The target is an antibiotic biosynthesis monooxygenase from Pseudomonadota, possibly a single domain of the full protein. The binder is a minibinder of 94 residues.

Target sequence: MSAALKRPRRPRHPETDPEGGTMLGIIATLTIKPGTNAAFEETMGKLAAAVRAGEPGNKLYALHKTDDANVYVMLERYDDQAALDAHRASPHFKDLGRKLGDYLAARPQVQVMQEV

Starting binder sequence: SKNLSKKELSKIAKKALKEAAEDLTDALENEYSEEEVKEVIEEHASALAKKLGLSKKVKKKVKKLYMSMYEFIALSQTVDVEDYVDDLVKILKQ

Folding the sequences together gives this model.
Amino acid sequence: MSAALKRPRRPRHPETDPEGGTMLGIIATLTIKPGTNAAFEETMGKLAAAVRAGEPGNKLYALHKTDDANVYVMLERYDDQAALDAHRASPHFKDLGRKLGDYLAARPQVQVMQEV
Amino acid sequence: SKNLSKKELSKIAKKALKEAAEDLTDALENEYSEEEVKEVIEEHASALAKKLGLSKKVKKKVKKLYMSMYEFIALSQTVDVEDYVDDLVKILKQ
């Protein structure tokens, strides 16, 4: 007659069990002005540290060099859409936008993907 | 601009930012070229400059802010124009 018969909730879980949503992946391609590499990497490193500290729903946030010295790729993973929305609304991410314009040579190219 | 209060400038700024953000989001979705985006920004900055009597120097700063907002929209696929109101008001007071 214990609390075992008192179910608190179950409908807040996903409909298709098992639990857990489909994770989201992001590829963000960032082309920067030549010669700004070190400052850009430092700024992005601070952003990545803030993401790790403040976003429990982020599971990957890593900047990568490519074969083109002025082109970088950010790889990101989020538990679900709510986690991605929280990232996009965060003060640390919004503050990057003000600084990122100093480095960019082209508009960012962003691909949002759903893990299978 | 005249001796508009901060409250009056904030209302004007918020409306201008909403209108620019809508067109810049549309520009991104329709894959506008860099030149086409600059034209959208010029149109919005010119309209605001005419409304408020802004100098060319102030209008240039407005265009830079709108470009920064566009780059954020491209990066995040969304924008909250409220985040830009104080920045725009500071520019408009110059």

The site on the target is mostly helix and loop, and it is rich in positive charge: R88, K94, R98, K99 and R107. Between the charges lie greasy patches around F93, L100, L104 and P108, with strand residues L30 and V110 close by and one acid, D102. The starting binder meets this surface mainly with helix 3. Its Y70 hydrogen-bonds to R107, F72 and L75 cover F93, and the backbone of S76 hydrogen-bonds to R88. On helix 4, D83 and D87 form salt bridges with K94 and R98. All structures here are modelled, and each verdict on binding is a calculation, not a laboratory measurement.

Could replacing F to Y at position 72 boost the binder's avidity for the target? In the template, F72 on helix 3 lies against the target's F93 and K94. No, binding is predicted to stay about level, so the template is kept. Y72 keeps both contacts and adds G97 and R98, while the binder's D80 gains a salt bridge with K94. The ring is retained, which probably explains why so little changes.

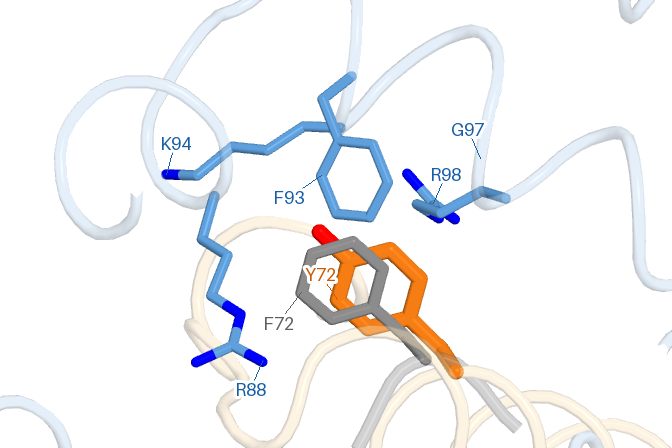
Close-up of F to Y at position 72, with the old side chain gray, the new one orange and target residues R88, F93, K94, G97 and R98 blue. Here and below, any dashes link polar atoms that lie close in one sampled model; the description keeps to bonds found in a majority of the models.

Where does the Y to R replacement at position 70 stand relative to the template in binding the target? Y70, on helix 3, hydrogen-bonds to the target's R107 and rests against it. Behind the template, by prediction, so the replacement is dropped. R70 still touches R107, but the hydrogen bond is gone and two positive charges now sit close together. Their repulsion is a likely reason for the loss, though the whole pose also shifts.

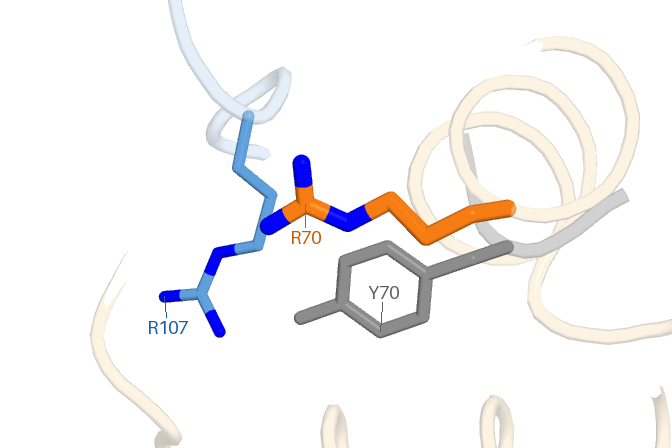
Close-up of Y to R at position 70, with target residue R107.

Would D to W at position 83 make a stronger or a weaker candidate? D83, on helix 4, contacts the target's K94 and forms a salt bridge with it. Weaker, the prediction says, and the template stands. W83 still lies against K94 but cannot pair with its charge. The binder's D80 picks up a salt bridge with K94 as the pose shifts, yet this apparently doesn't make up for the change.

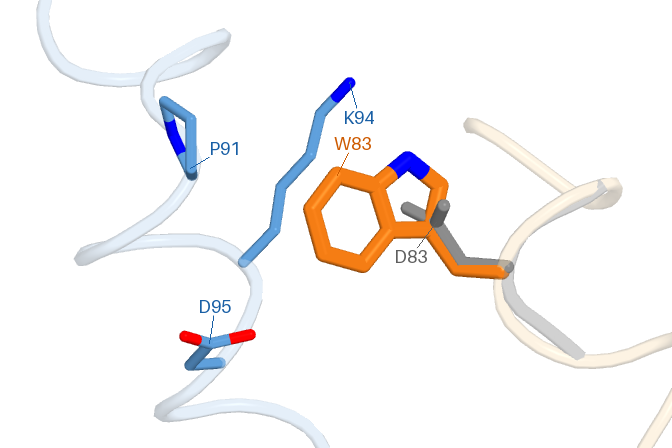
Close-up of D to W at position 83, with the old binder laid onto the new pose and target residues P91, K94 and D95.

Judge the L to K replacement at position 75: does binding to the target drop? L75, on helix 3, sits against the target's F93 and P108. Yes, it is predicted to drop a long way, and the template is unchanged. The model finds no dependable way to dock this candidate, so there are no new contacts to read. A likely reason is that a charged lysine suits this greasy spot poorly.

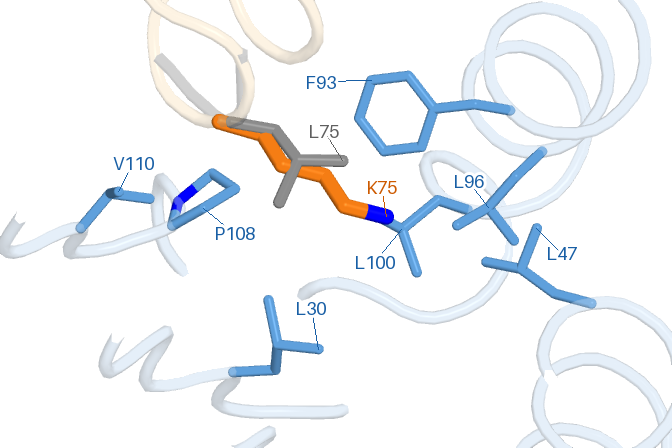
Close-up of L to K at position 75, with the variant laid onto the template's pose and target residues L30, L47, F93, L96, L100, P108 and V110.

Is binding diminished when S becomes P at position 76? S76, near the end of helix 3, touches the target's R88 and F93, and its backbone hydrogen-bonds to R88. Yes, severely diminished by prediction, so the template remains. Again the modelled placement can't be trusted. Proline has no backbone N–H and fits poorly within helices, so local disruption is a plausible cause.

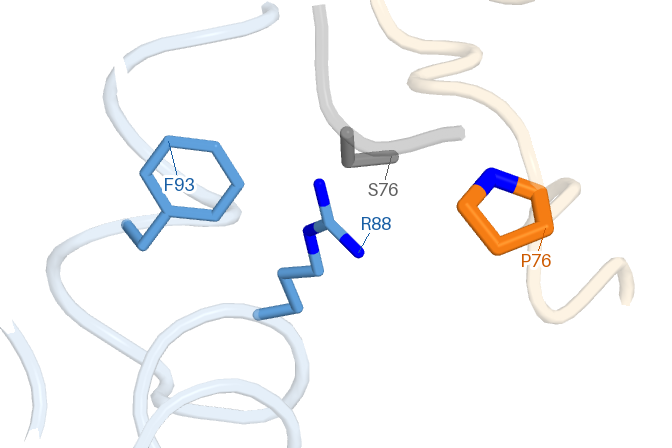
Close-up of S to P at position 76, with the variant laid onto the template's pose and target residues R88 and F93.

Does S to W at the same position 76 weaken the interaction between binder and target? The starting point is the same small serine, held close to R88 and F93. Yes, the interaction is predicted to weaken greatly, and the template carries on. No reliable docked arrangement emerges here either. Tryptophan is far larger than serine, so crowding is the likely trouble.

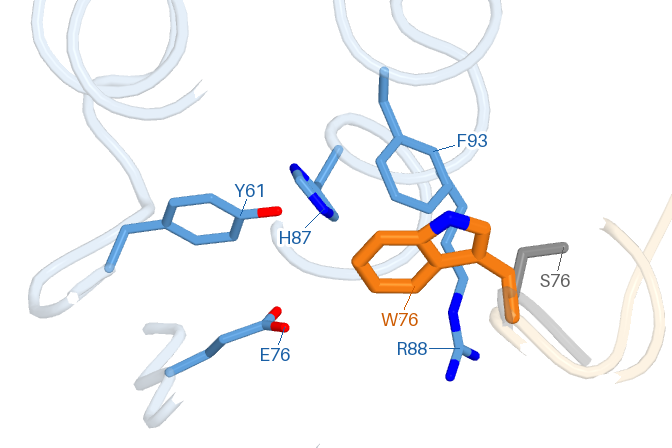
Close-up of S to W at position 76, with the variant laid onto the template's pose and target residues Y61, E76, H87, R88 and F93.

Could E to Q at position 34 boost avidity? E34, on helix 2, only grazes the target's R107. No, predicted binding stays roughly level, and the template is kept. Q34 makes the same slight contact. The pose shifts, bringing the binder's Y32 against the target's R7 and E36 into a salt bridge with it. A residue so lightly engaged probably has little to lose.

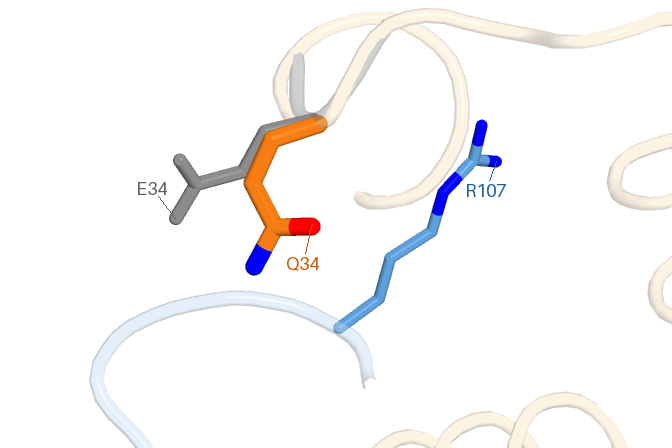
Close-up of E to Q at position 34, with the old binder laid onto the new pose and target residue R107.

Where does E to Y at position 71 stand relative to the template? E71, on helix 3, touches only L104 of the target. Ahead of it, by prediction, so this candidate becomes the new template. Y71 keeps L104 and adds A106, R107 and P108, while the neighboring A74 now meets R107. The larger aromatic side chain likely helps by covering more of this loop.

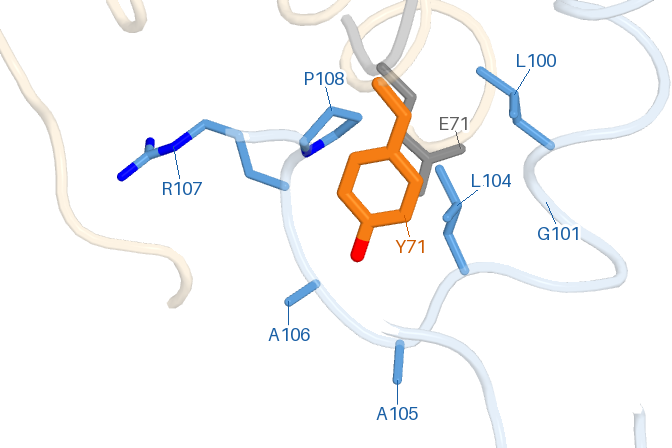
Close-up of E to Y at position 71, with target residues L100, G101, L104, A105, A106, R107 and P108.

Building on Y71, would K to Y at position 64 be a stronger or a weaker candidate? K64, on helix 3, forms a salt bridge with the target's D102. Neither; it is predicted to be about equivalent, and the template with Y71 stays. Y64 loses the salt bridge and only brushes the target's K33, and the backbone hydrogen bond from D83 to R98 goes too. The contacts alone don't explain why these losses cost so little.

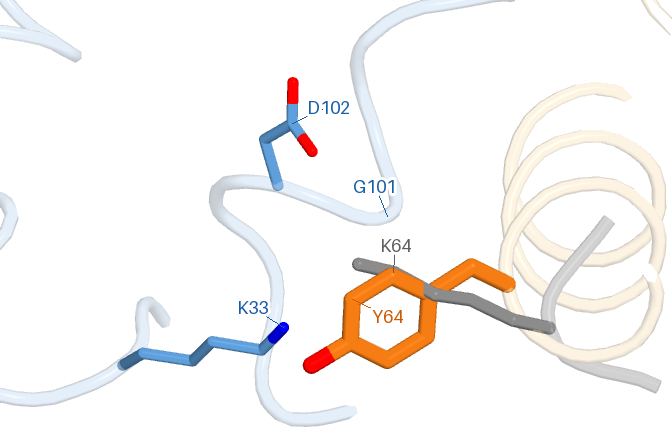
Close-up of K to Y at position 64, with target residues K33, G101 and D102.

Judge L to F at position 75: does binding drop? L75 still rests on the target's F93 and P108. No, it is predicted to hold about steady, with no change of template. F75 keeps both contacts and reaches A28, L30 and L100 as well. The pose shifts, S68 gains contact with G101, and F72 loses K94. Phenylalanine remains greasy, which probably lets this spot accept it.

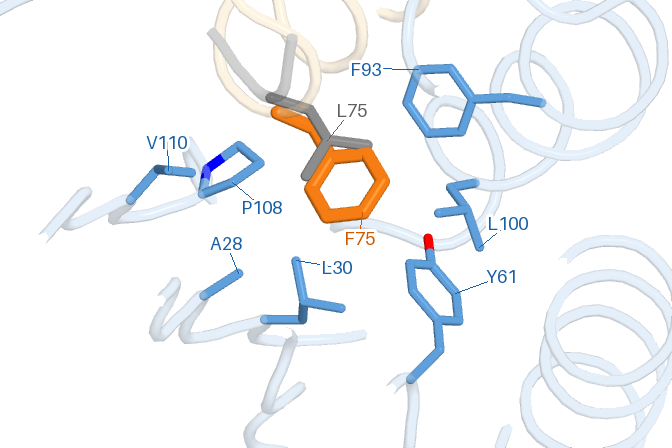
Close-up of L to F at position 75, with target residues A28, L30, Y61, F93, L100, P108 and V110.

Is binding diminished by L to V at position 75? The leucine being replaced makes the same two contacts, F93 and P108. No, it is undiminished by prediction, but not improved either, so the template holds. V75 keeps both and adds V110. Elsewhere, K64 gains G101 and S76 loses F93. A smaller side chain is evidently tolerated, probably because it is still nonpolar.

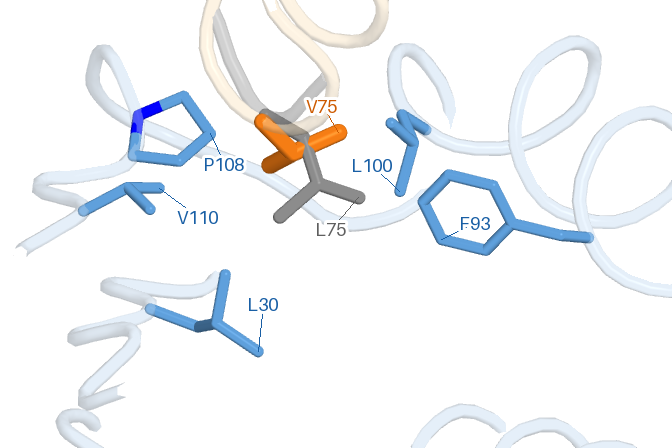
Close-up of L to V at position 75, with the old binder laid onto the new pose and target residues L30, F93, L100, P108 and V110.

Does A to M at position 74 weaken the interaction? A74, on helix 3, lies against the target's R107. No, the interaction is predicted to be essentially unaffected, and the template stays. M74 keeps R107 and adds P108. Around it contacts are traded: S33 and L75 gain backbone hydrogen bonds to R107 and R88, while Y70 loses its packing against R107 and S76 loses its backbone bond to R88. These gains and losses may roughly cancel.

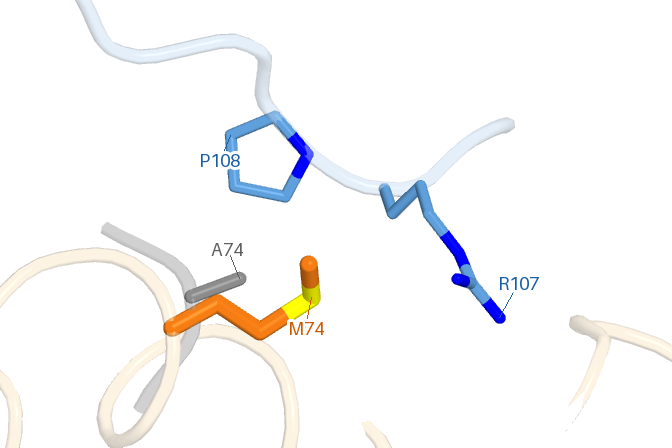
Close-up of A to M at position 74, with target residues R107 and P108.

Could F to T at position 72 boost avidity? F72 now covers the target's F93, K94 and G97. No, binding is predicted to stay about level, and the template is kept. T72 gives up that packing for a side-chain hydrogen bond to the backbone of G97. Elsewhere, E34 gains A106 and K64 gains G101. The new polar contact may partly offset the lost ring.

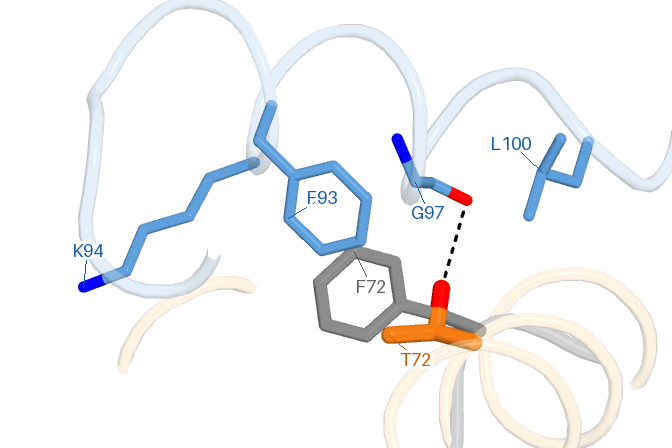
Close-up of F to T at position 72, with target residues F93, K94, G97 and L100.

Where does S to K at position 68 stand relative to the template? S68, on helix 3, makes only glancing contact with the target's G97, R98, L100 and G101. Ahead, by prediction, so the template now carries both Y71 and K68. K68 lies against G101 and forms a salt bridge with D102, although D83 loses its backbone hydrogen bond to R98. The longer, positively charged side chain likely helps by pairing with that acid.

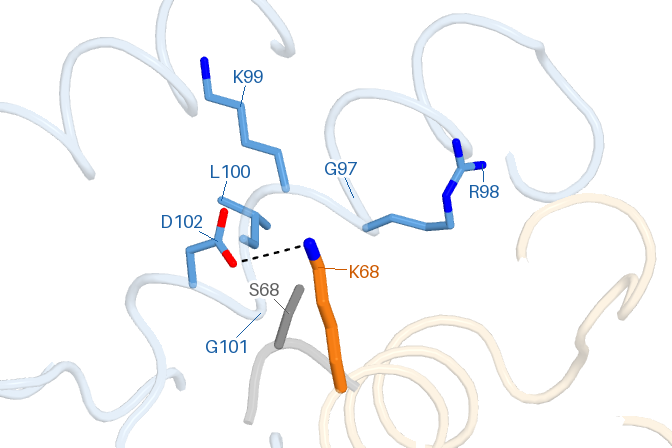
Close-up of S to K at position 68, with target residues G97, R98, K99, L100, G101 and D102.

On this newer template, would F to Y at position 72 be stronger or weaker? F72 now touches the target's F93, K94, G97 and R98. Neither; the prediction is again about equal, and the template is unchanged. Y72 touches the same four residues. The added hydroxyl makes no listed hydrogen bond, which fits the flat result.

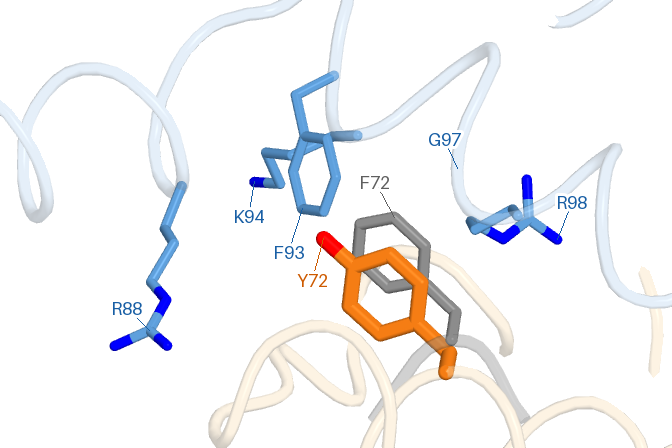
Close-up of F to Y at position 72 on the newer template, with target residues R88, F93, K94, G97 and R98.

Judge L to Y at position 28: does binding drop? L28, on helix 1, rests against the target's R107. No, it is predicted to hold about steady, and the template stays. Y28 keeps that one contact, and Q77 gains a hydrogen bond to R88. The larger ring reaches no further target residue, which may be why it brings no clear gain.

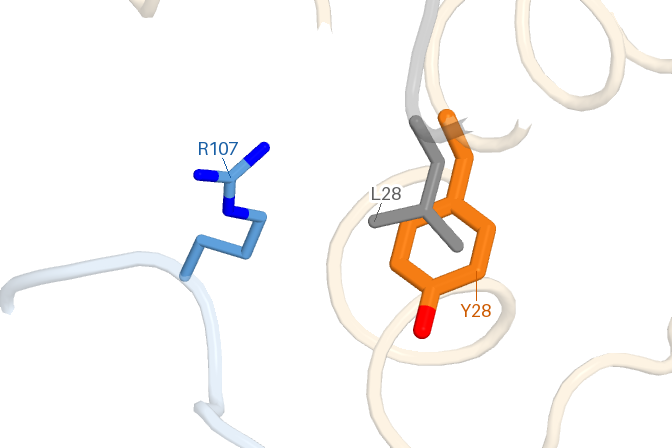
Close-up of L to Y at position 28, with target residue R107.

Is binding diminished by Y to Q at position 84? Y84, on helix 4, lies against the target's R98. No, it is predicted to be about undiminished, and the template is kept. Q84 still touches R98 and adds a hydrogen bond to it. Nearby, Q77 and T78 gain contacts with R88 and D80 gains a backbone hydrogen bond to R98, but D83 loses its salt bridge with K94. That mix of gains and losses could leave the balance unchanged.

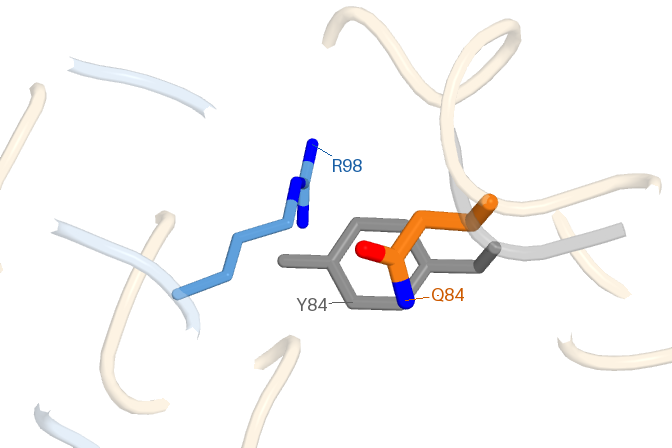
Close-up of Y to Q at position 84, with target residue R98.

Does L to A at position 28 weaken the interaction? The same leucine lies against R107. No, the interaction is predicted to be essentially unaffected, and the template stands. A28 gives up the side-chain packing, but its backbone now hydrogen-bonds to R107. That exchange may be why trimming the side chain costs little.

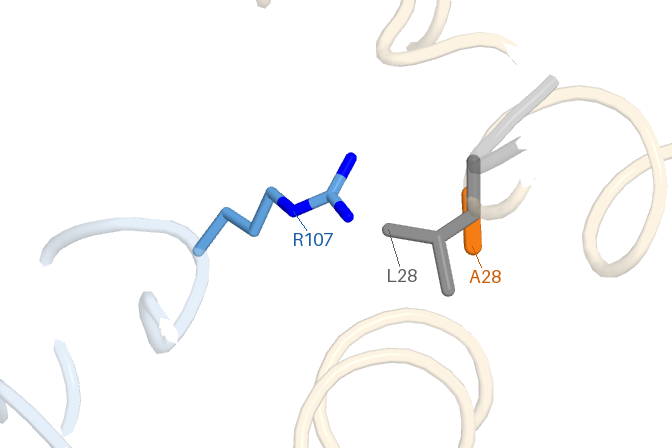
Close-up of L to A at position 28, with target residue R107.

The best design overall is therefore the template carrying Y71 and K68, predicted to bind far better than the starting binder.

Final binder sequence: SKNLSKKELSKIAKKALKEAAEDLTDALENEYSEEEVKEVIEEHASALAKKLGLSKKVKKKVKKLYMKMYYFIALSQTVDVEDYVDDLVKILKQ

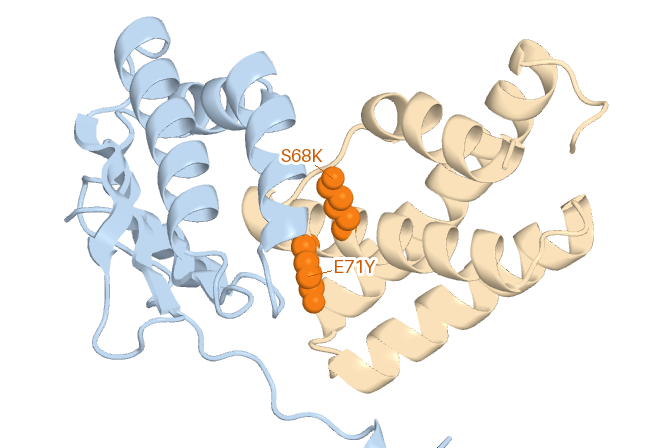
The whole final complex, with the target pale blue, the binder pale orange and the side chains that differ from the start shown as orange spheres.

What does this target want from a binder? The predictions favor a helix 3 that carries most of the interface. Position 71 gains from a broad aromatic side chain, as tyrosine covers L104, A106, R107 and P108. Position 68 gains from a long, positive one that can reach D102. Since position 64 can lose its own salt bridge with D102 at little predicted cost, a charge pair there is not a guaranteed gain.

Position 75 needs a nonpolar side chain against F93 and P108: leucine, phenylalanine and valine score alike, while lysine is strongly disfavored. Position 76 is best left as a small serine in the helix, since both proline and tryptophan are predicted to fail badly. At position 70, keep the tyrosine that hydrogen-bonds to R107 and avoid adding positive charge. At position 83, keep the acid facing K94 and R98; tryptophan is predicted to be worse, though the shifted pose blurs the cause.

Other positions are more forgiving. Position 72 accepts phenylalanine, tyrosine or threonine, position 28 accepts leucine, tyrosine or alanine, and the single replacements tried at 34, 64, 74 and 84 change little. The broad lesson is to set acids against the target's lysines and arginines, a positive charge near D102, and greasy or aromatic side chains over F93 and the L104 to P108 loop. More contacts alone are not enough: several candidates gained them without any predicted improvement.